# Fitting a minibinder to a Halomonas porin

The target is a porin from Halomonas, or possibly one domain of it. Its site is a broad face of β-strands bordered by loops. The starting binder, 67 residues long, pairs its first strand with the target's last and lays a helix across that face.

Target sequence: MFGQNEQASDVTSYASPHFGGFQFVGAAIAVDAQNDQDFDVYTGRLLYNEGPLNFGLGHTKIKRPGIDSLYRTSFGLGYDLGMFQLGGVYEHNNDRENSNASSDFDAWAINISADLTDKWSLSAGYAENDKNLDLDNDVVVGSVRHHFNKKVYAFLEAARYDRTDNNVSGGLNVSF

Starting binder: EEEEEPTELSMYVDNTGNLFIEIQTDDGTIVIVIDKDGNIKVYDGDDPNLPPYVRYRRQHQLFQQFQ

Co-folded model of the target and the binder:
């Protein structure tokens, strides 16, 4: 089965010219999955960047095979203090099956990071959601990053969850 | 119409031996999880059933998408 199936994805996207610090970005993604599972994703974002302030509003629809679409509305806010960067994100998810609103959930996070040198940064963050109250709903994370250059950094992160054991991970991140 | 290209890629291992590959584009994120036994699961970055640690990193990546 694996390796013999066709998989295709089509992306149509638009990014407006910048206008007074604002930019609109939209996309439609069609993903053919194996076993007759197709996903279509439609997203739109309004972005603002002026001076140290940035924010964004987003709305995404995810069509899922055999169940109601997921709708996600999100808001992000950031402020650049030079050495420090502050941020927060909030999202509301309409994740209904058969129009049952009790499966809707919110998620949000806040983060602070500090550029200690050209190569080293630290961050700390807190995130919370009410997706499933029987599982982990909040986490505190601390991380350290070493930037080899503008595109590559290594990181080590530690996370403390409300229900499961703490997690430690390490890895690499590459930007293009 | 333009083809989407990766804007960011992360690879990391947690303390239980899971390998994660997160591929971010302007339109979204794909997360690949390979457990210690070699089983592979692929998630959309907006999947509400993402593993807990990946949910944190997804929220961090969502924040970066607004910058």
């Amino acid at each position: 089965m694996f390796g013999q199936n066709e998989q295709a994805s089509d992306v149509t996207s638009y990014a407006s010219p910048h206008f007074g610090g604002f930019q609109f970005v939209g996309a439609a993604i069609a993903v053919d999955a194996q076993n007759d599972q197709d996903f279509d994703v439609y997203t739109g974002r309004l972005l603002y960047n002026e001076g140290p302030l940035n924010f964004g509003l987003g709305h995404t629809k995810i069509k899922r095979p055999g169940i109601d679409s997921l709708y996600r509305t999100s808001f992000g806010l950031g402020y650049d203090l030079g050495m420090f960067q502050l941020g927060g994100v909030y999202e509301h998810n309409n994740d209904r099956e058969n129009s049952n609103a009790s499966s809707d959930f919110d998620a949000w996070a806040i983060n602070i990071s500090a550029d200690l040198t050209d190569k080293w940064s630290l961050s700390a963050g807190y995130a919370e959601n009410d997706k499933n109250l029987d599982l982990d709903n909040d986490v505190v994370v601390g991380s350290v990053r070493h930037h080899f250059n503008k595109k590559v950094y290594a990181f080590l992160e530690a996370a403390r969850y409300d229900r499961t054991d703490n997690n430690v991970s390490g890895g690499l991140n590459v930007s293009f | 119409e333009e083809e989407e290209e990766p804007t960011e890629l992360s690879m990391y291992v947690d303390n239980t031996g899971n390998l994660f590959i997160e591929i971010q584009t302007d339109d979204g994120t794909i997360v690949i999880v390979i457990d210690k036994d070699g089983n592979i699961k692929v998630y959309d970055g907006d999947d509400p059933n993402l593993p807990p640690y990946v949910r944190y990193r997804r929220q961090h990546q969502l924040f970066q998408q607004f910058q």

Every structure and outcome here is computed, and none is measured. Each trial edits the baseline, the best design so far. Residues labelled "target" belong to the porin, and all others to the binder.

## Trial 1: E to I at position 4, P to F at position 6, P to W at position 48

In the binder's loops, E4 has no steady partner, P6 touches target F176, and P48 touches target F105 and K131. With these edits, predicted binding holds steady and the baseline stays. W48 adds a hydrogen bond to target E91, but I4 stays free, F6 only grazes the target, and E8 loses its bond to target N173. Gains and losses may cancel.

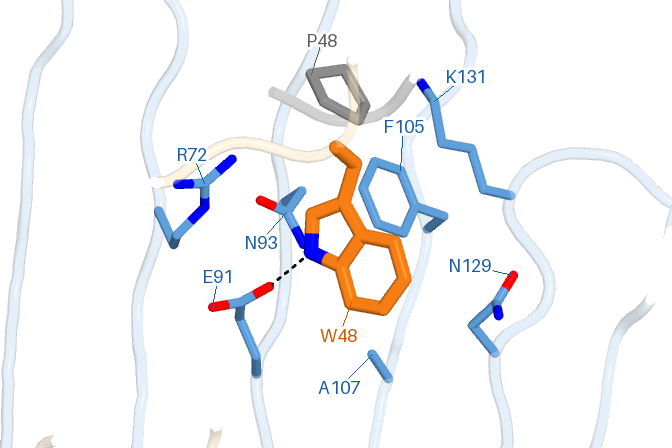
P to W at position 48 near target E91, F105 and K131, with the old side chain gray, the new orange and target residues blue. In every panel, a dashed line is a polar contact in that particular model; some don't hold up in repeat predictions, and the text doesn't count them.

## Trial 2: Q to K at position 64, F to L at position 66

Near the helix's end, Q64 is free, while F66 covers target L47, G56 and G76. The edited binder is expected to bind about equally well, so the baseline stays. K64 remains free and L66 keeps only target G76, suggesting that a smaller hydrophobic residue can suffice.

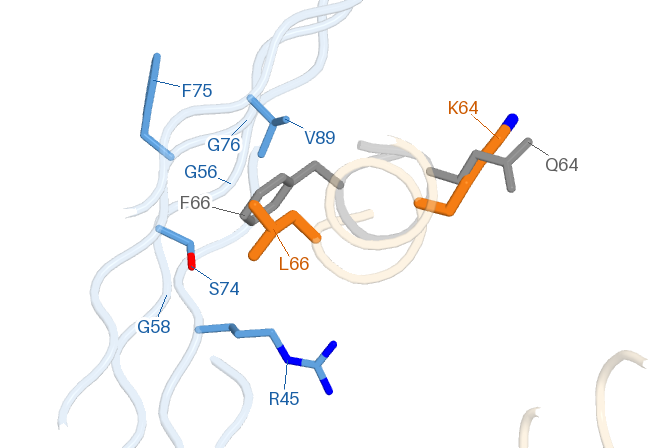
Q to K at position 64 and F to L at position 66, with target G56 and G76.

## Trial 3: M to L at position 11, D to A at position 14, F to Y at position 66

In the strand, M11 pairs with target L172, and D14 touches target N167 and S169. F66 covers its glycine-rich patch. The modelled complex appears less stable, and the edits are dropped. No reliable pose emerges, so contacts cannot explain the decline.

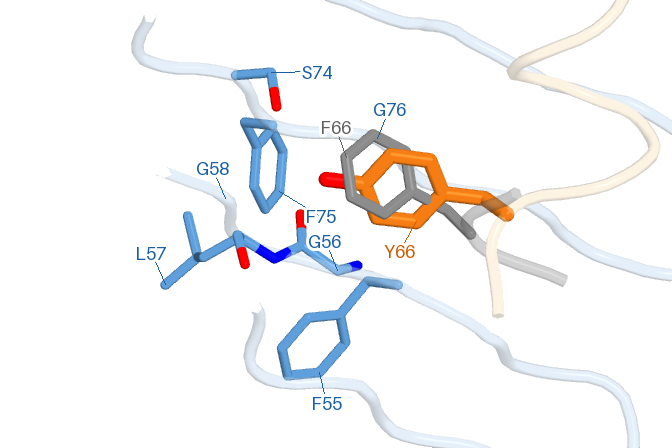
F to Y at position 66, with target G56, G58 and G76.

## Trial 4: E to F at position 5, D to F at position 27, P to M at position 52

Loop residues E5 and D27 contribute little, with D27 just brushing target V11. P52, early in the helix, touches target Y161. Predicted binding improves greatly, making this the baseline. The pose shifts: F27 meets target I29 and V41, M52 spreads over target D136 to V139 as well as Y161, and F5 finds no steady partner. Added hydrophobic burial is a likely reason, though no edit is isolated.

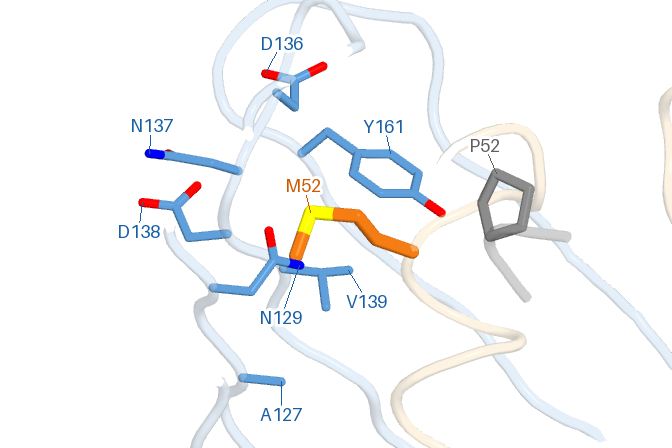
P to M at position 52, with target D136 to V139 and Y161.

## Trial 5: Q to L at position 59, H to S at position 60

In mid-helix, Q59 touches target A109 and H60 hydrogen-bonds to target N111. This binder is predicted to bind better and becomes the baseline. L59 nestles against target V89, A107 and A109, while S60 loses contact. Matching leucine to that nonpolar patch may outweigh the lost bond.

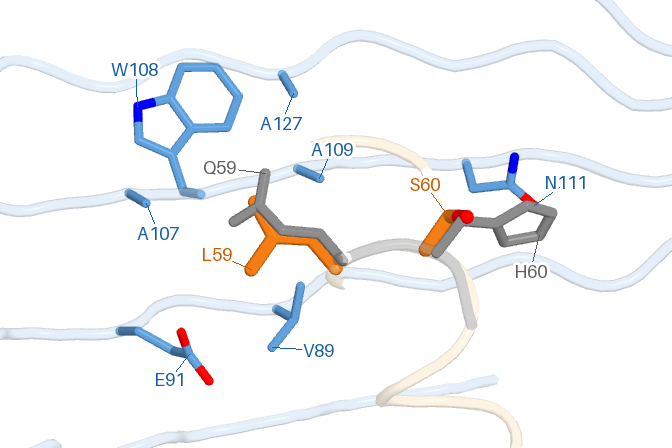
Q to L at position 59 and H to S at position 60, with target V89, A109 and N111.

## Trial 6: R to E at position 57, Q to R at position 67

Helix residue R57 rests on target F155 and forms a salt bridge with target E157. Terminal Q67 touches target N54. The modelled complex appears less stable, and the baseline stays. In a shifted pose, R67 only grazes target L47, and E57 bonds to target S169 but sits near target E157. Exchanging attraction for repulsion probably hurts.

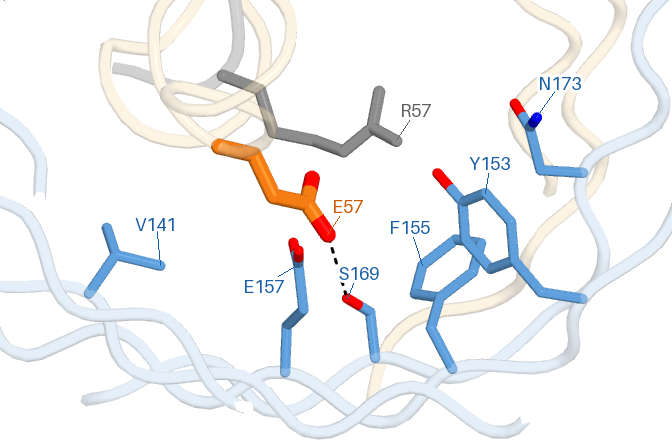
R to E at position 57, with target F155, E157 and S169.

## Trial 7: F to T at position 27, P to H at position 48, F to M at position 66

F27 touches target A27 and T43, P48 touches target K131, and F66 spans target R45, L47, G56, F75 and G76. Predicted binding declines sharply, and the edits are discarded. H48 hydrogen-bonds to target K131, but T27 keeps only target A27 and M66 covers less. Reduced packing may be responsible.

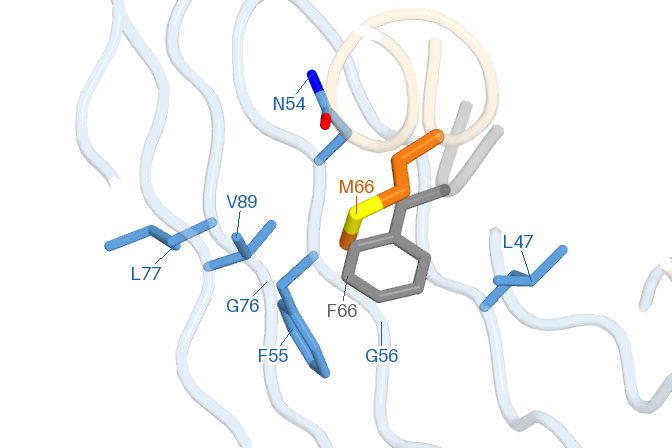
F to M at position 66, with target F55, G56 and G76.

## Trial 8: P to D at position 48, M to L at position 52, F to Q at position 66

P48 touches target K131, M52 reaches target A127 to N129, and F66 covers its patch. The variant is expected to bind far worse and is set aside. D48 gains a salt bridge with target K131, but L52 no longer reaches that strand and Q66 loses contact. The bridge apparently cannot repay the lost packing.

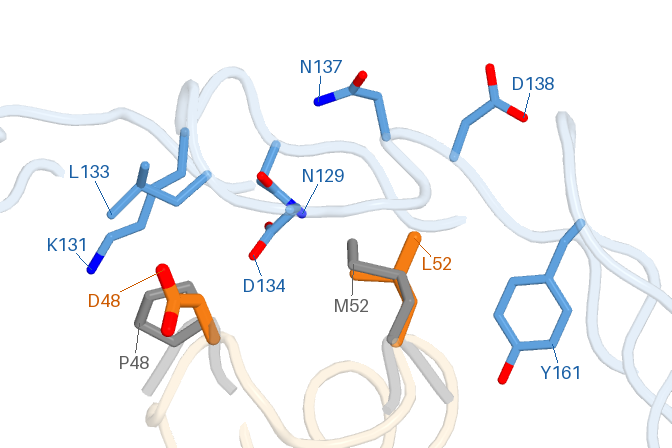
P to D at position 48 and M to L at position 52, with target N129, K131 and Y161.

## Trial 9: E to K at position 3, Y to F at position 53, F to N at position 66

E3 is free, helix residue Y53 touches target A159, N167 and S169, and F66 lies over target G56 and G76. The modelled complex appears less stable, so the baseline stays. K3 stays free, F53 loses target S169, and N66 only skims target L47 and N49. A short polar side chain probably covers the glycines poorly.

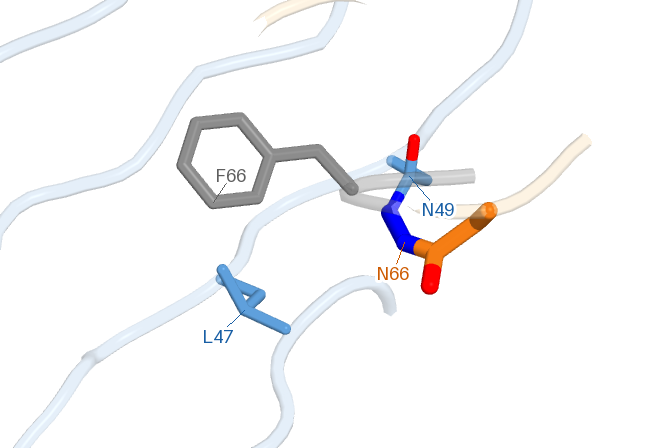
F to N at position 66 near target L47 and N49, with the old binder laid onto the new pose.

## Trial 10: Y to V at position 56, Q to M at position 65, F to S at position 66

In the helix, Y56 covers target A109, G125 to A127 and V141, and bonds to target N111. Q65 brushes target R45 and L47 beside F66's patch. Predicted binding falls steeply, and the edits are dropped. The pose shifts, V56 covers less and loses the bond, and M65 and S66 make little or no contact. Removing both rings likely leaves gaps.

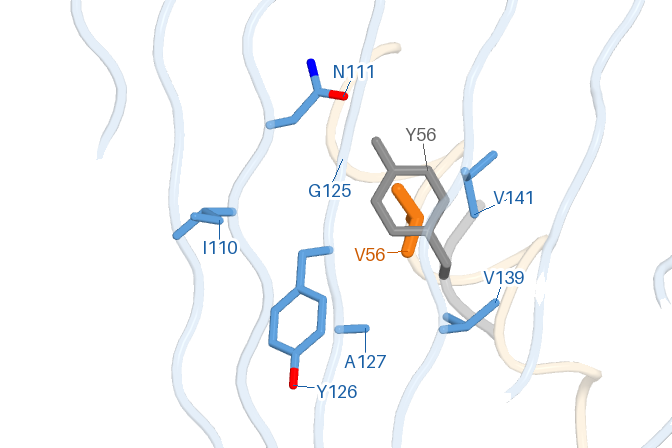
Y to V at position 56, with target N111, G125, A127 and V141.

## Trial 11: M to E at position 11, Y to F at position 53, L to Y at position 59

M11 pairs with target L172, Y53 reaches target S169, and L59 fills the patch around target A107. Binding is expected to be far worse, leaving the baseline unchanged. E11 keeps the backbone pairing, F53 loses target A159 and S169, and Y59 trades target A107 for target E91. These modest changes do not clearly explain so large a decline.

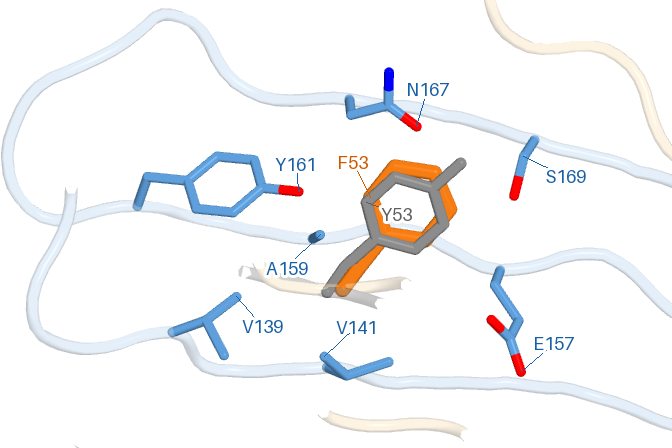
Y to F at position 53, with target A159, Y161, N167 and S169.

## Trial 12: F to Y at position 27, M to I at position 52

F27 touches target A27 and T43, while M52 stretches from target A127 to target Y161. The modelled complex appears much less stable, and neither edit is kept. Y27 moves to target V11 and I29, and I52 retains only target N137, D138 and Y161. Branched isoleucine may lack methionine's reach.

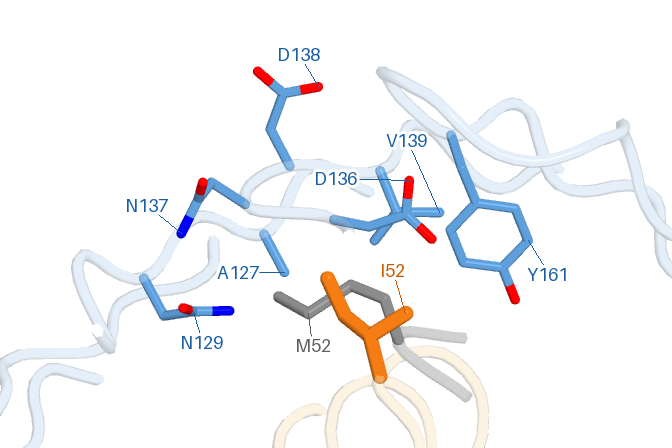
M to I at position 52, with target A127, N137, D138 and Y161.

## Trial 13: Y to I at position 53, Y to F at position 56, L to Y at position 62

Along the helix, Y53 touches target A159 and S169, Y56 bonds to target N111, and L62 meets target V89 and E91. Predicted binding declines greatly, and the baseline stays. In a shifted pose, Y62 bonds to the backbone of target G56, but I53 touches only target V141 and F56 covers less. Losing the two tyrosines' fit may be the cost.

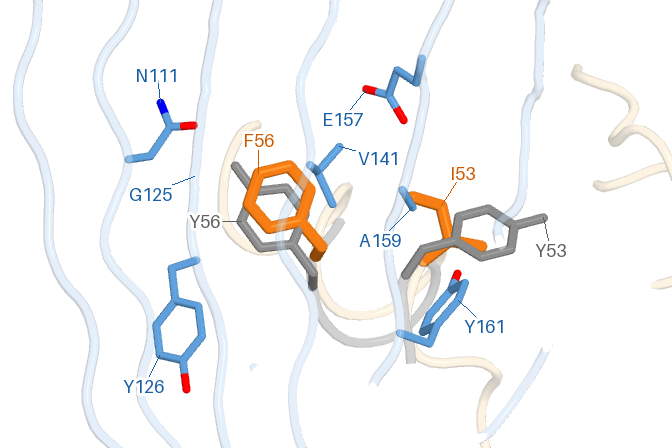
Y to I at position 53 and Y to F at position 56, with target N111, V141 and A159.

## Trial 14: F to Q at position 63, F to L at position 66

Late in the helix, F63 touches target G87 and F66 covers its patch. The variant is expected to bind better and becomes the baseline. Q63 bonds to the backbone of target L77 and meets target G88 and V89. L66 retains most of the patch and adds a backbone bond with target G56. The pair may let the helix settle against exposed backbone.

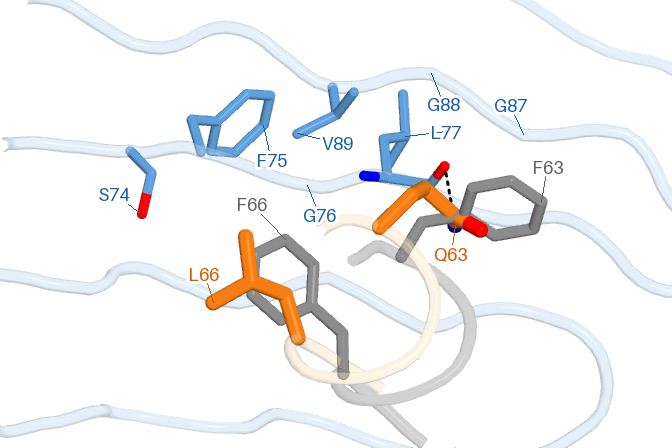
F to Q at position 63 and F to L at position 66, with target G76, L77 and V89.

## Trial 15: E to I at position 8, Q to R at position 63, Q to R at position 65

Strand residue E8 hydrogen-bonds to target N173 and S175, Q63 to target L77, and Q65 to target R45. The modelled complex appears far less stable, and the edits are discarded. The pose shifts: I8 only grazes the strand, R63 moves to target Q85, and R65 loses contact. The lost hydrogen bonds are a plausible cause.

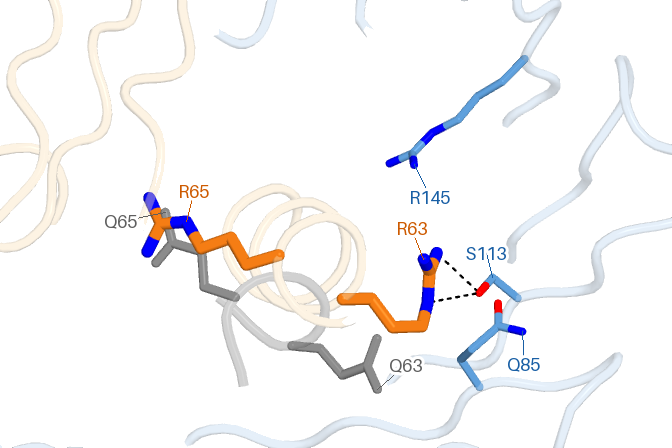
Q to R at positions 63 and 65 near target Q85 and R145, with the old binder laid onto the new pose.

## Trial 16: S to R at position 10, M to V at position 52

Strand residue S10 bonds to target N173, and M52 reaches target A127 to N129. Predicted binding drops sharply, so the baseline stays. R10 gains a salt bridge with target E157 but approaches target R145, while V52 falls short of methionine's strand contacts. Repulsion and lost packing may both contribute.

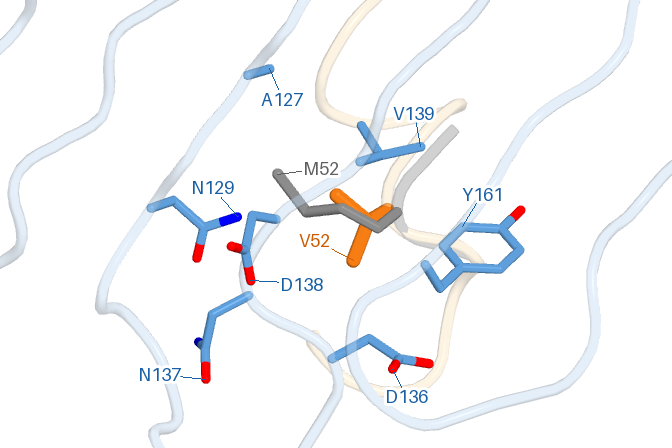
M to V at position 52, with target A127, D136, V139 and Y161.

## Trial 17: D to N at position 46, S to M at position 60, Q to R at position 65

Loop residue D46 forms a salt bridge with target R72 but lies near target E91. S60 is free, and Q65 bonds to target R45. The variant is predicted to bind better and becomes the baseline. N46 hydrogen-bonds to target R72, E91 and N93, and M60 touches target N111. R65 keeps a backbone bond to target R45 despite their like charges. A neutral amide may suit the mixed charges around position 46.

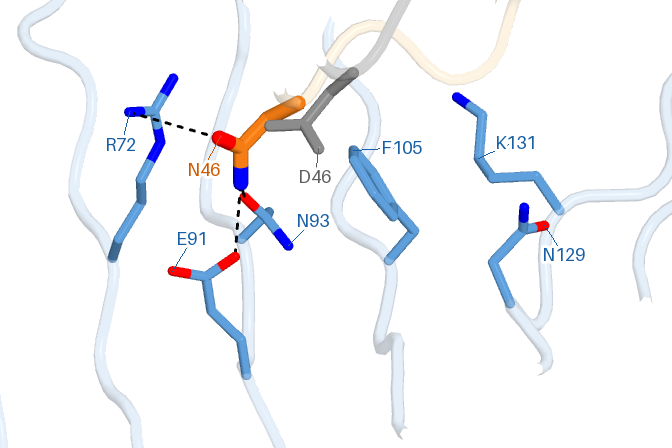
D to N at position 46, with target R72, E91 and N93.

## What this target wants

The best design carries the edits of trials 4, 5, 14 and 17. It has a confidently modelled interface and is predicted to bind far better than the start.

Final binder: EEEEFPTELSMYVDNTGNLFIEIQTDFGTIVIVIDKDGNIKVYDGNDPNLPMYVRYRRLMQLQQRLQ

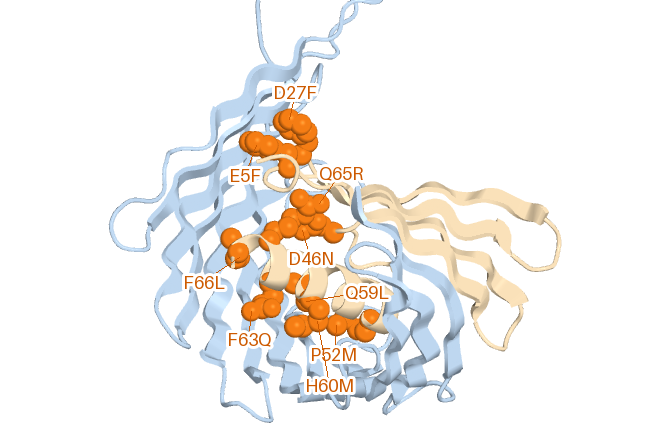
The final complex, with the target pale blue, the binder pale orange and changed side chains as orange spheres.

The predictions favor a strand, positions 7 to 15, whose backbone pairs with target V168 to F176, with polar E8 and S10 bonding alongside. They favor hydrophobic cover from F5 and F27 in the loops and from long, unbranched M52, Y53, Y56, L59 and L66 in the helix. Polar partners complete the fit: R57 opposite target E157, N46 between target R72 and E91, and Q63 against target backbone.

Designs fare worse in the predictions when they carry branched residues at 52, polar residues at 66, an acid at 57, or replacements for the tyrosines at 53 and 56. Because edits always come in groups, these preferences remain inferences. A new salt bridge does not rescue either design that gains one while losing packing at position 52.